Scientist: The target is an ATP-binding protein from Streptomyces: MQGVPVRAAEARNFVHDLLHKIGSPVDDLALVDALLVTTELVTNAQRHGGGLTGFTARVVEGCLEVAVEDGSAHCPAAASPQTPGRDPGATGGYGWPLIQRLARSVEITATVTGKTIRVILPL

The starting nanobody is: QLQLVESGGGLVQAGGSMRLSCAASGTLRIKAMGWHRQAPGKQRELVARIDDGGTDYDDSVKGRFTISRDNTKNTVYLQMNSLKVEDTAVYYCAAVTIYDGAYVVSYRMYWGQGTQVTVSS

Predicted complex (target, then binder):
Amino acid sequence: MQGVPVRAAEARNFVHDLLHKIGSPVDDLALVDALLVTTELVTNAQRHGGGLTGFTARVVEGCLEVAVEDGSAHCPAAASPQTPGRDPGATGGYGWPLIQRLARSVEITATVTGKTIRVILPL
Amino acid sequence: QLQLVESGGGLVQAGGSMRLSCAASGTLRIKAMGWHRQAPGKQRELVARIDDGGTDYDDSVKGRFTISRDNTKNTVYLQMNSLKVEDTAVYYCAAVTIYDGAYVVSYRMYWGQGTQVTVSS
């Protein structure tokens, strides 16, 4: 599915604005991590999830929750072995391993029409 | 909690015109509305989009199709002129809703059921 009217850049801007307005300073690294994870989640839904059908970002108890809904029951591959990393360029892009490394928690819930990926990030 | 009801599709000869309508009902704030289409065996593609910042069109329909919105903002139209056989597709209305609170931002996409447009030579 192509051409959804909301793109990863818009979702990133929504998160940025949310974190700016909460009235507490957010650490610069936490902000960068939130924007990276948001971008990867939305891009994954659009490229591999059959299209983005929902997005929610919420600040709760000093954490950011980002939830993305899409139209595919396919879960990101978590068990693909990588060649041992003696090559600096062999790690590939950011993607799912980055989300798992940065997140306090990741939850994937099947829905009737696809799935929801919910990520909790410390701020 | 948003319902989209399309109307206006059907059969038309090449070179002709057709107007599609999409009425949205519900209590959610609509950020954007648009039209997508899916020809047999092809992926669904954006045709036209309208929001408070303006309109945007796929290159294949620029100059021939016009998206517009009723002043009440609950209905959008797609005026299709100079229709070609390659415009044959199921046309879907889409809407994006947004909620923006002090500690939350959320948006969601809704689709209509689609209306067939068939352009015959």
């Amino acid at each position: 599915m192509q051409g959804v009217p909301v793109r990863a850049a818009e979702a990133r801007n929504f998160v940025h604005d949310l974190l700016h307005k909460i009235g507490s300073p957010v650490d610069d690294l936490a902000l960068v991590d939130a924007l990276l994870v948001t971008t990867e989640l939305v891009t994954n839904a659009q490229r591999h999830g059959g299209g983005l059908t929902g997005f929610t970002a919420r600040v709760v108890e000093g954490c950011l929750e980002v939830a993305v809904e899409d139209g595919s029951a396919h879960c990101p591959a978590a068990a693909s072995p990588q060649t041992p990393g003696r090559d600096p360029g062999a790690t590939g892009g950011y993607g799912w391993p980055l989300i798992q490394r940065l997140a306090r928690s990741v939850e994937i819930t099947a829905t009737v029409t696809g799935k929801t990926i919910r990520v909790i990030l410390p701020l | 909690q948003l319902q989209l009801v399309e109307s206006g599709g059907g059969l038309v000869q090449a070179g002709g015109s057709m107007r599609l309508s999409c009425a949205a009902s519900g209590t959610l704030r609509i950020k954007a509305m648009g039209w997508h289409r899916q020809a047999p065996g092809k992926q669904r593609e954006l045709v036209a989009r309208i929001d408070d910042g303006g309109t945007d069109y796929d290159d294949s329909v620029k100059g021939r199709f016009t998206i517009s919105r009723d002043n009440t903002k609950n209905t959008v139209y797609l005026q299709m002129n100079s229709l070609k056989v390659e415009d044959t597709a199921v046309y879907y209305c889409a809407a994006v809703t947004i909620y923006d609170g002090a500690y939350v931002v959320s948006y969601r996409m809704y689709w209509g059921q689609g209306t067939q447009v068939t352009v015959s030579s």

Colleague: All structures and binding effects discussed here are computed, not measured.

Scientist: Numbering each chain sequentially, what does V105S in the binder's CDR3 loop do?

Colleague: It is predicted to be damaging. Valine rests against target F14, L18 and A57 and forms a backbone hydrogen bond with A57. With serine, the binder cannot be placed reliably, suggesting that this greasy patch needs a nonpolar partner.

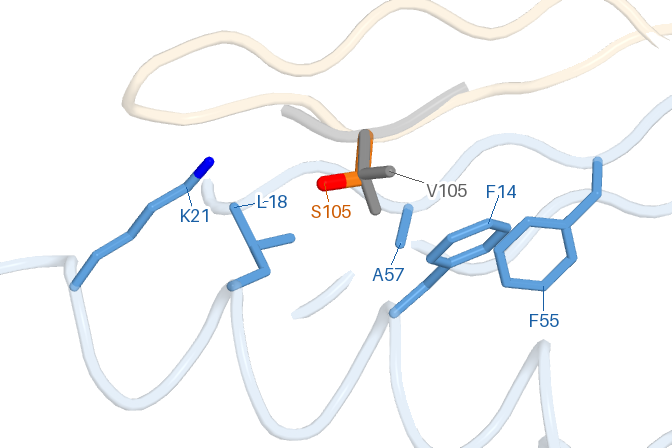
V105S near target F14, L18 and A57, with the old side chain gray, the new one orange and target residues blue. Only one of the repeated predictions is pictured each time, with dashes for its possible hydrogen bonds; the discussion ignores those that don't recur across predictions.

Scientist: And A102G, in the same loop?

Colleague: Computed binding goes down, and no dependable pose emerges. Alanine only grazes target L18, K21 and I22, so contacts explain little. Glycine may loosen the loop in this setting.

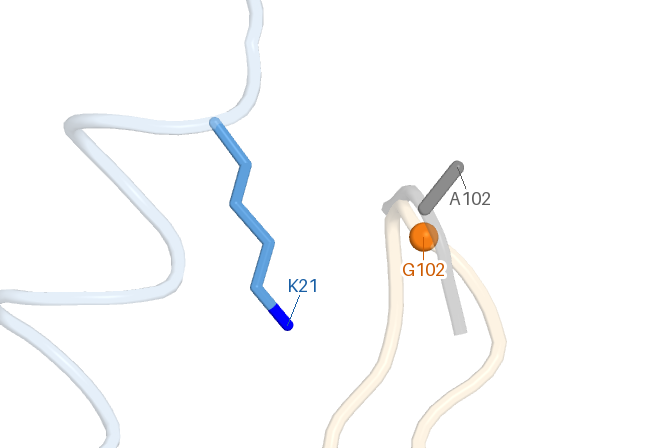
A102G beside target K21.

Scientist: What about V96F, early in CDR3?

Colleague: It is predicted to be tolerated, without benefit. Phenylalanine presses on target P5 and V6, which valine hardly reaches, but binder I98 loses contact with target F14. The effects may cancel.

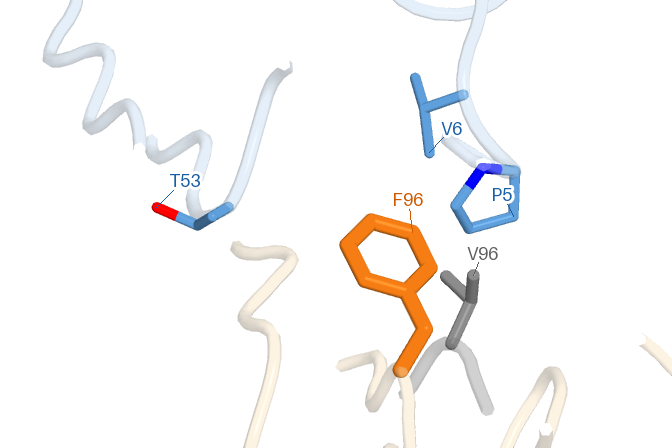
V96F with target P5, V6 and T53.

Scientist: How does the smaller side chain of V104A fare?

Colleague: The candidate is level by the score. Alanine still leans on target R58, though binder I98 and Y107 lose their respective contacts with target F14 and V6.

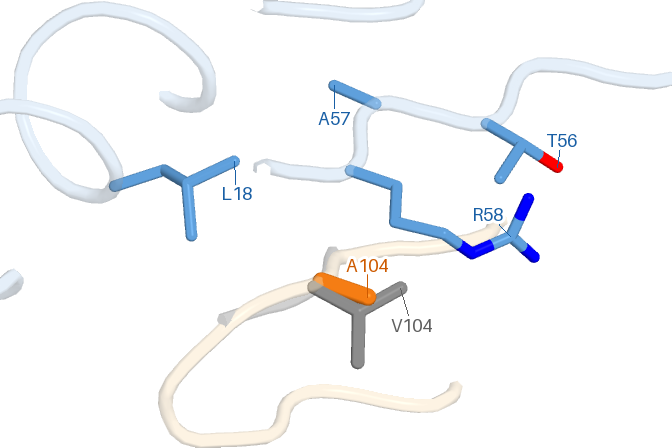
V104A near target T56, A57 and R58.

Scientist: And V104D, putting a charge there?

Colleague: It is predicted to impair binding. Aspartate might seem a natural partner for target R58, but there is no trustworthy pose to inspect. Since valine and alanine both serve, the cost may lie in stripping water from the charge or disturbing the local backbone.

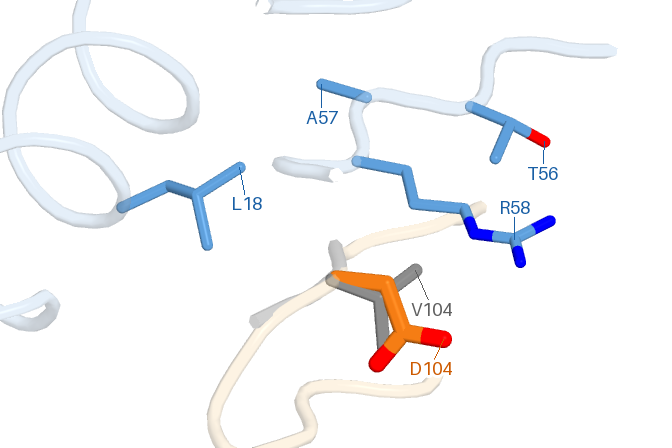
V104D near target T56, A57 and R58.

Scientist: Back at position 96, what does V96I do?

Colleague: Computed binding holds steady. Isoleucine meets target P5, while binder R49 comes near the similarly charged target R7. The starting nanobody remains the best design so far.

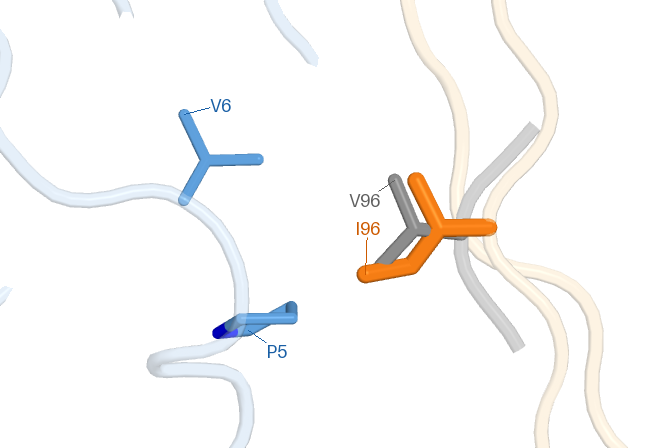
V96I with target P5 and V6.

Scientist: What about Y107W in CDR3?

Colleague: The modelled interaction gets stronger, making this the best design so far. Tryptophan keeps tyrosine's contacts with target V6, L52 and F55, including the backbone bond to F55, and also reaches P5, F14 and T53. Covering more of this largely nonpolar surface probably helps.

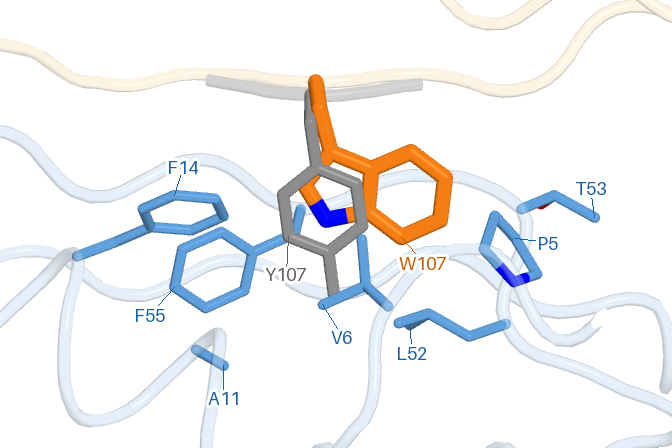
Y107W among target P5, V6, F14, L52, T53 and F55.

Scientist: With W107 in place, how does G101E fare?

Colleague: It is predicted to be tolerated, but is not carried forward. The hydrogen bond to target K21 uses the binder's backbone and survives, while the acidic side chain finds no partner.

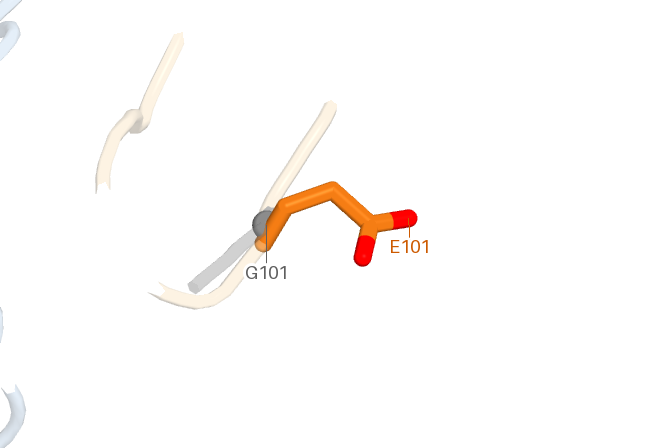
G101E, with no target residue near enough to draw.

Scientist: And V105T?

Colleague: That candidate is inferior by the score. Threonine keeps both the contact with target F14 and the backbone bond to target A57, so contacts alone do not explain it. As with serine, a hydroxyl may be unwelcome here, even in a valine-like shape.

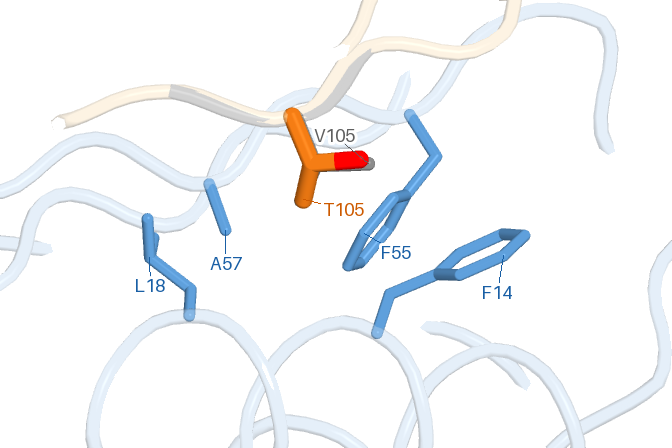
V105T with target F14, L18, F55 and A57.

Scientist: What happens with R108T, further along CDR3?

Colleague: The modelled interaction gets weaker. The salt bridge to target E69 disappears, and threonine merely brushes target T53. Binder W107 also trades target L52 and T53 for A11, and binder D56 picks up target M1. Either the lost charge pair or the altered packing could contribute.

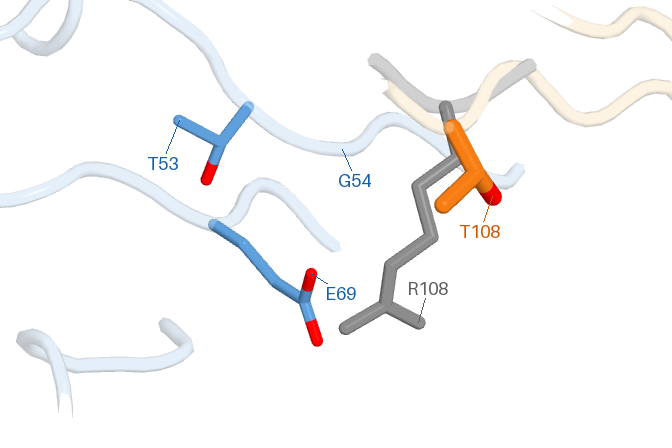
R108T near target T53, G54 and E69.

Scientist: What about K31Y, over in CDR1?

Colleague: It is predicted to be advantageous, and joins W107 in the best design so far. Lysine has no stable contact, whereas tyrosine lies against E10 and F14 on the target helix and hydrogen-bonds to E10. Binder R49 gains a salt bridge to that glutamate too. These gains apparently outweigh acidic binder D51 approaching E10, binder S106 losing its hydrogen bond to target T56, and binder W107 leaving target T53.

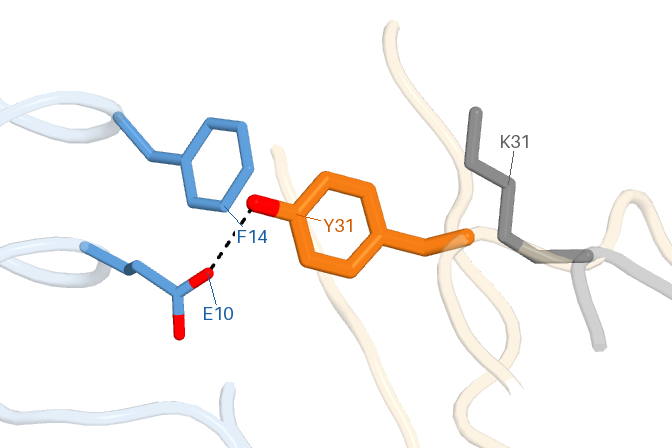
K31Y with target E10 and F14.

Scientist: On that design, what does W107L do?

Colleague: Computed binding goes up, and leucine is carried forward. It retains target F14 and the backbone bond to F55, but gives up packing against V6, L52 and F55. Binder S106 regains its bond to target T56, and target G3 now meets binder M109 instead of L46. The contacts do not fully explain the gain. Both replacements at 107 reach F14, unlike tyrosine, and leucine may do so with less crowding.

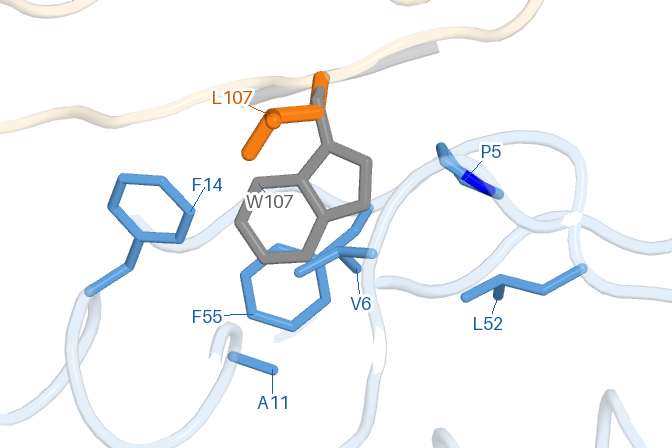
W107L among target V6, A11, F14, L52 and F55.

Scientist: And next door, S106R?

Colleague: The modelled interaction is about as strong as before, so serine stays. Arginine gives up the hydrogen bond and packing with target T56 and sits near positively charged target R58. Binder V105 gains contact with target A57, perhaps compensating.

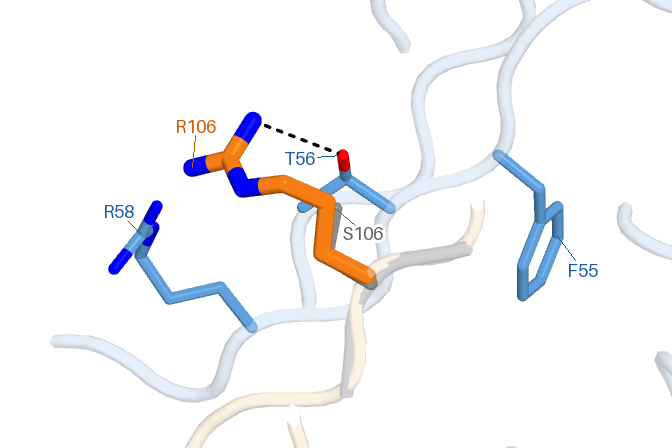
S106R near target F55, T56 and R58.

Scientist: How does A102G fare now that Y31 and L107 are present?

Colleague: Here it is predicted to be tolerated, though not adopted. Where alanine made only glancing contact, glycine takes over the backbone bond to target K21 from binder G101. The rest of the interface may now be secure enough to absorb extra flexibility.

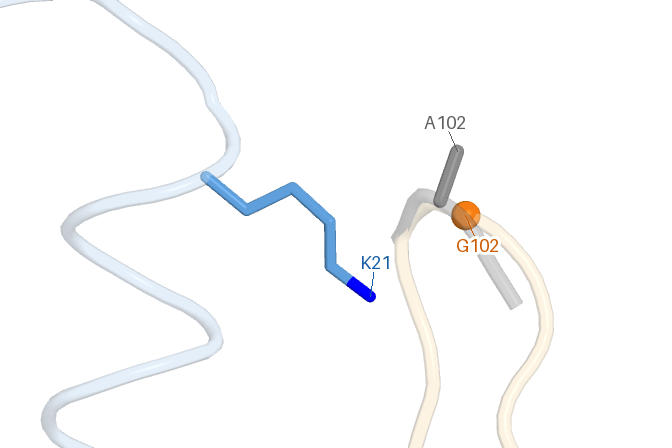
A102G beside target K21.

Scientist: What about R108S?

Colleague: Computed binding is little changed, and arginine stays. Serine loses the salt bridge to target E69 and only skims target T53, while binder M109 leaves target G3. The bridge thus looks dispensable here. Both the side chain and the surrounding design differ from the R108T candidate, so either could explain the contrast.

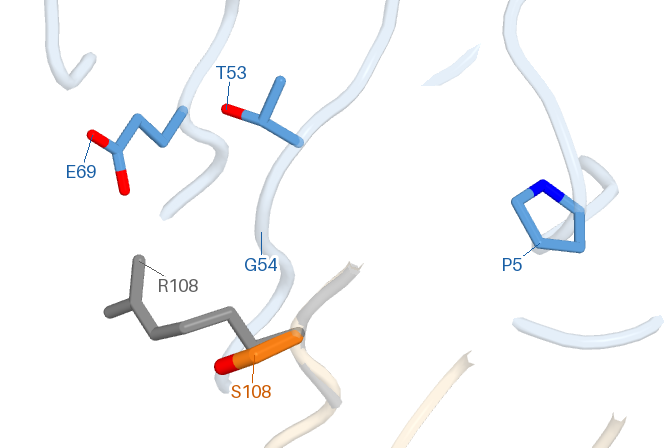
R108S near target T53, G54 and E69.

Scientist: And M109P, toward the end of CDR3?

Colleague: It is predicted to improve binding and becomes the best design so far. Methionine touches target G3, V4 and P5 and has a backbone bond to T53. Proline, which lacks a backbone NH, loses that bond but nestles against target P5, V6, L52 and T53.

Binder V96 and Y103 gain packing with target V6 and V59 respectively, and binder S106 bonds to the backbone of target F55. Meanwhile, binder Y31 loses its hydrogen bond to target E10, and binder D100 its salt bridge to target K21. A snugger, stiffer loop may more than repay those losses.

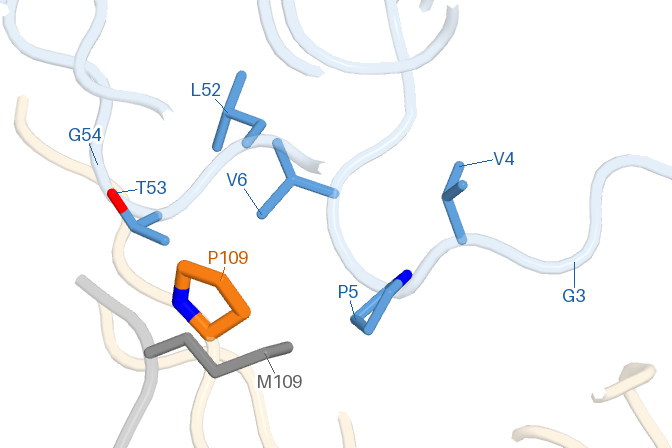
M109P among target G3, V4, P5, V6, L52 and T53.

Scientist: What does P109T do from there?

Colleague: It is comparable by the score, so proline is kept. Threonine touches target P5 and T53, restores the backbone bond to T53 and bonds to the backbone of L52. Binder Y31 regains its bond to target E10, while binder L107 loses target V6 and A11. Hydrogen bonding seems to substitute for packing, so proline's rigidity does not look essential.

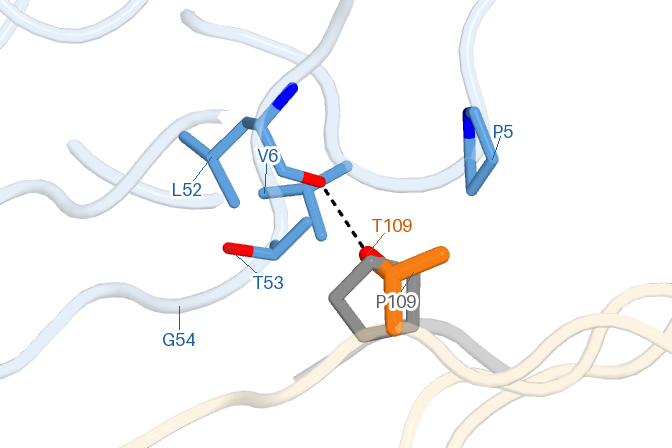
P109T with target P5, V6, L52 and T53.

Scientist: And A102V?

Colleague: It is predicted to be neutral and is not kept. Valine, like alanine, scarcely reaches target L18, K21 and I22.

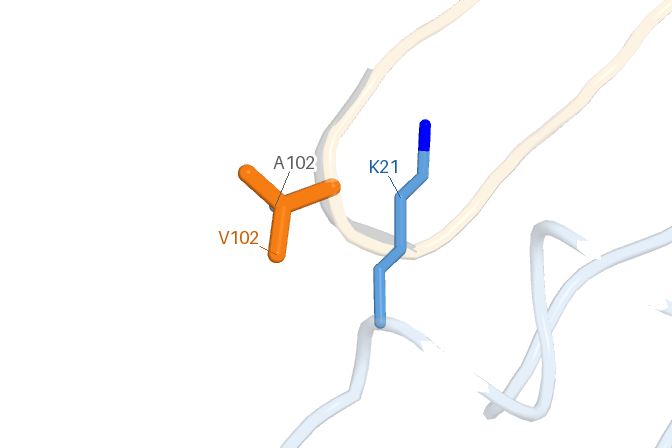
A102V beside target K21.

Scientist: Which design is best overall?

Colleague: The one carrying K31Y/Y107L/M109P, which is far superior to the start by the score and has a confidently predicted interface: QLQLVESGGGLVQAGGSMRLSCAASGTLRIYAMGWHRQAPGKQRELVARIDDGGTDYDDSVKGRFTISRDNTKNTVYLQMNSLKVEDTAVYYCAAVTIYDGAYVVSLRPYWGQGTQVTVSS

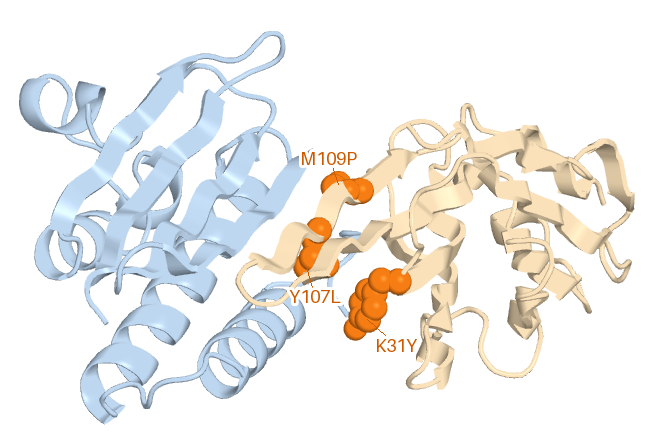
The final complex, with the target pale blue, the binder pale orange and side chains differing from the start as orange spheres.

Scientist: What does this target want from a binder?

Colleague: The predictions favor a CDR3 that runs alongside the target's strand, with binder Y103, V105 and L107 pairing backbone to backbone with target V59, A57 and F55. They also favor hydrophobic cover for target F14, supplied by binder Y31, I98, V105 and L107. At 107, leucine is preferred to the larger aromatics. At 109, proline or threonine suits the surface around target P5 and T53. Binder R49, D56 and R108 add salt bridges to target E10, R7 and E69 respectively.

Extra bulk at binder positions 96 and 102 brings no predicted gain. The predictions argue against a hydroxyl at 105 or aspartate at 104, and for caution with glycine at 102 or removing arginine at 108, where the cost may depend on the rest of the design.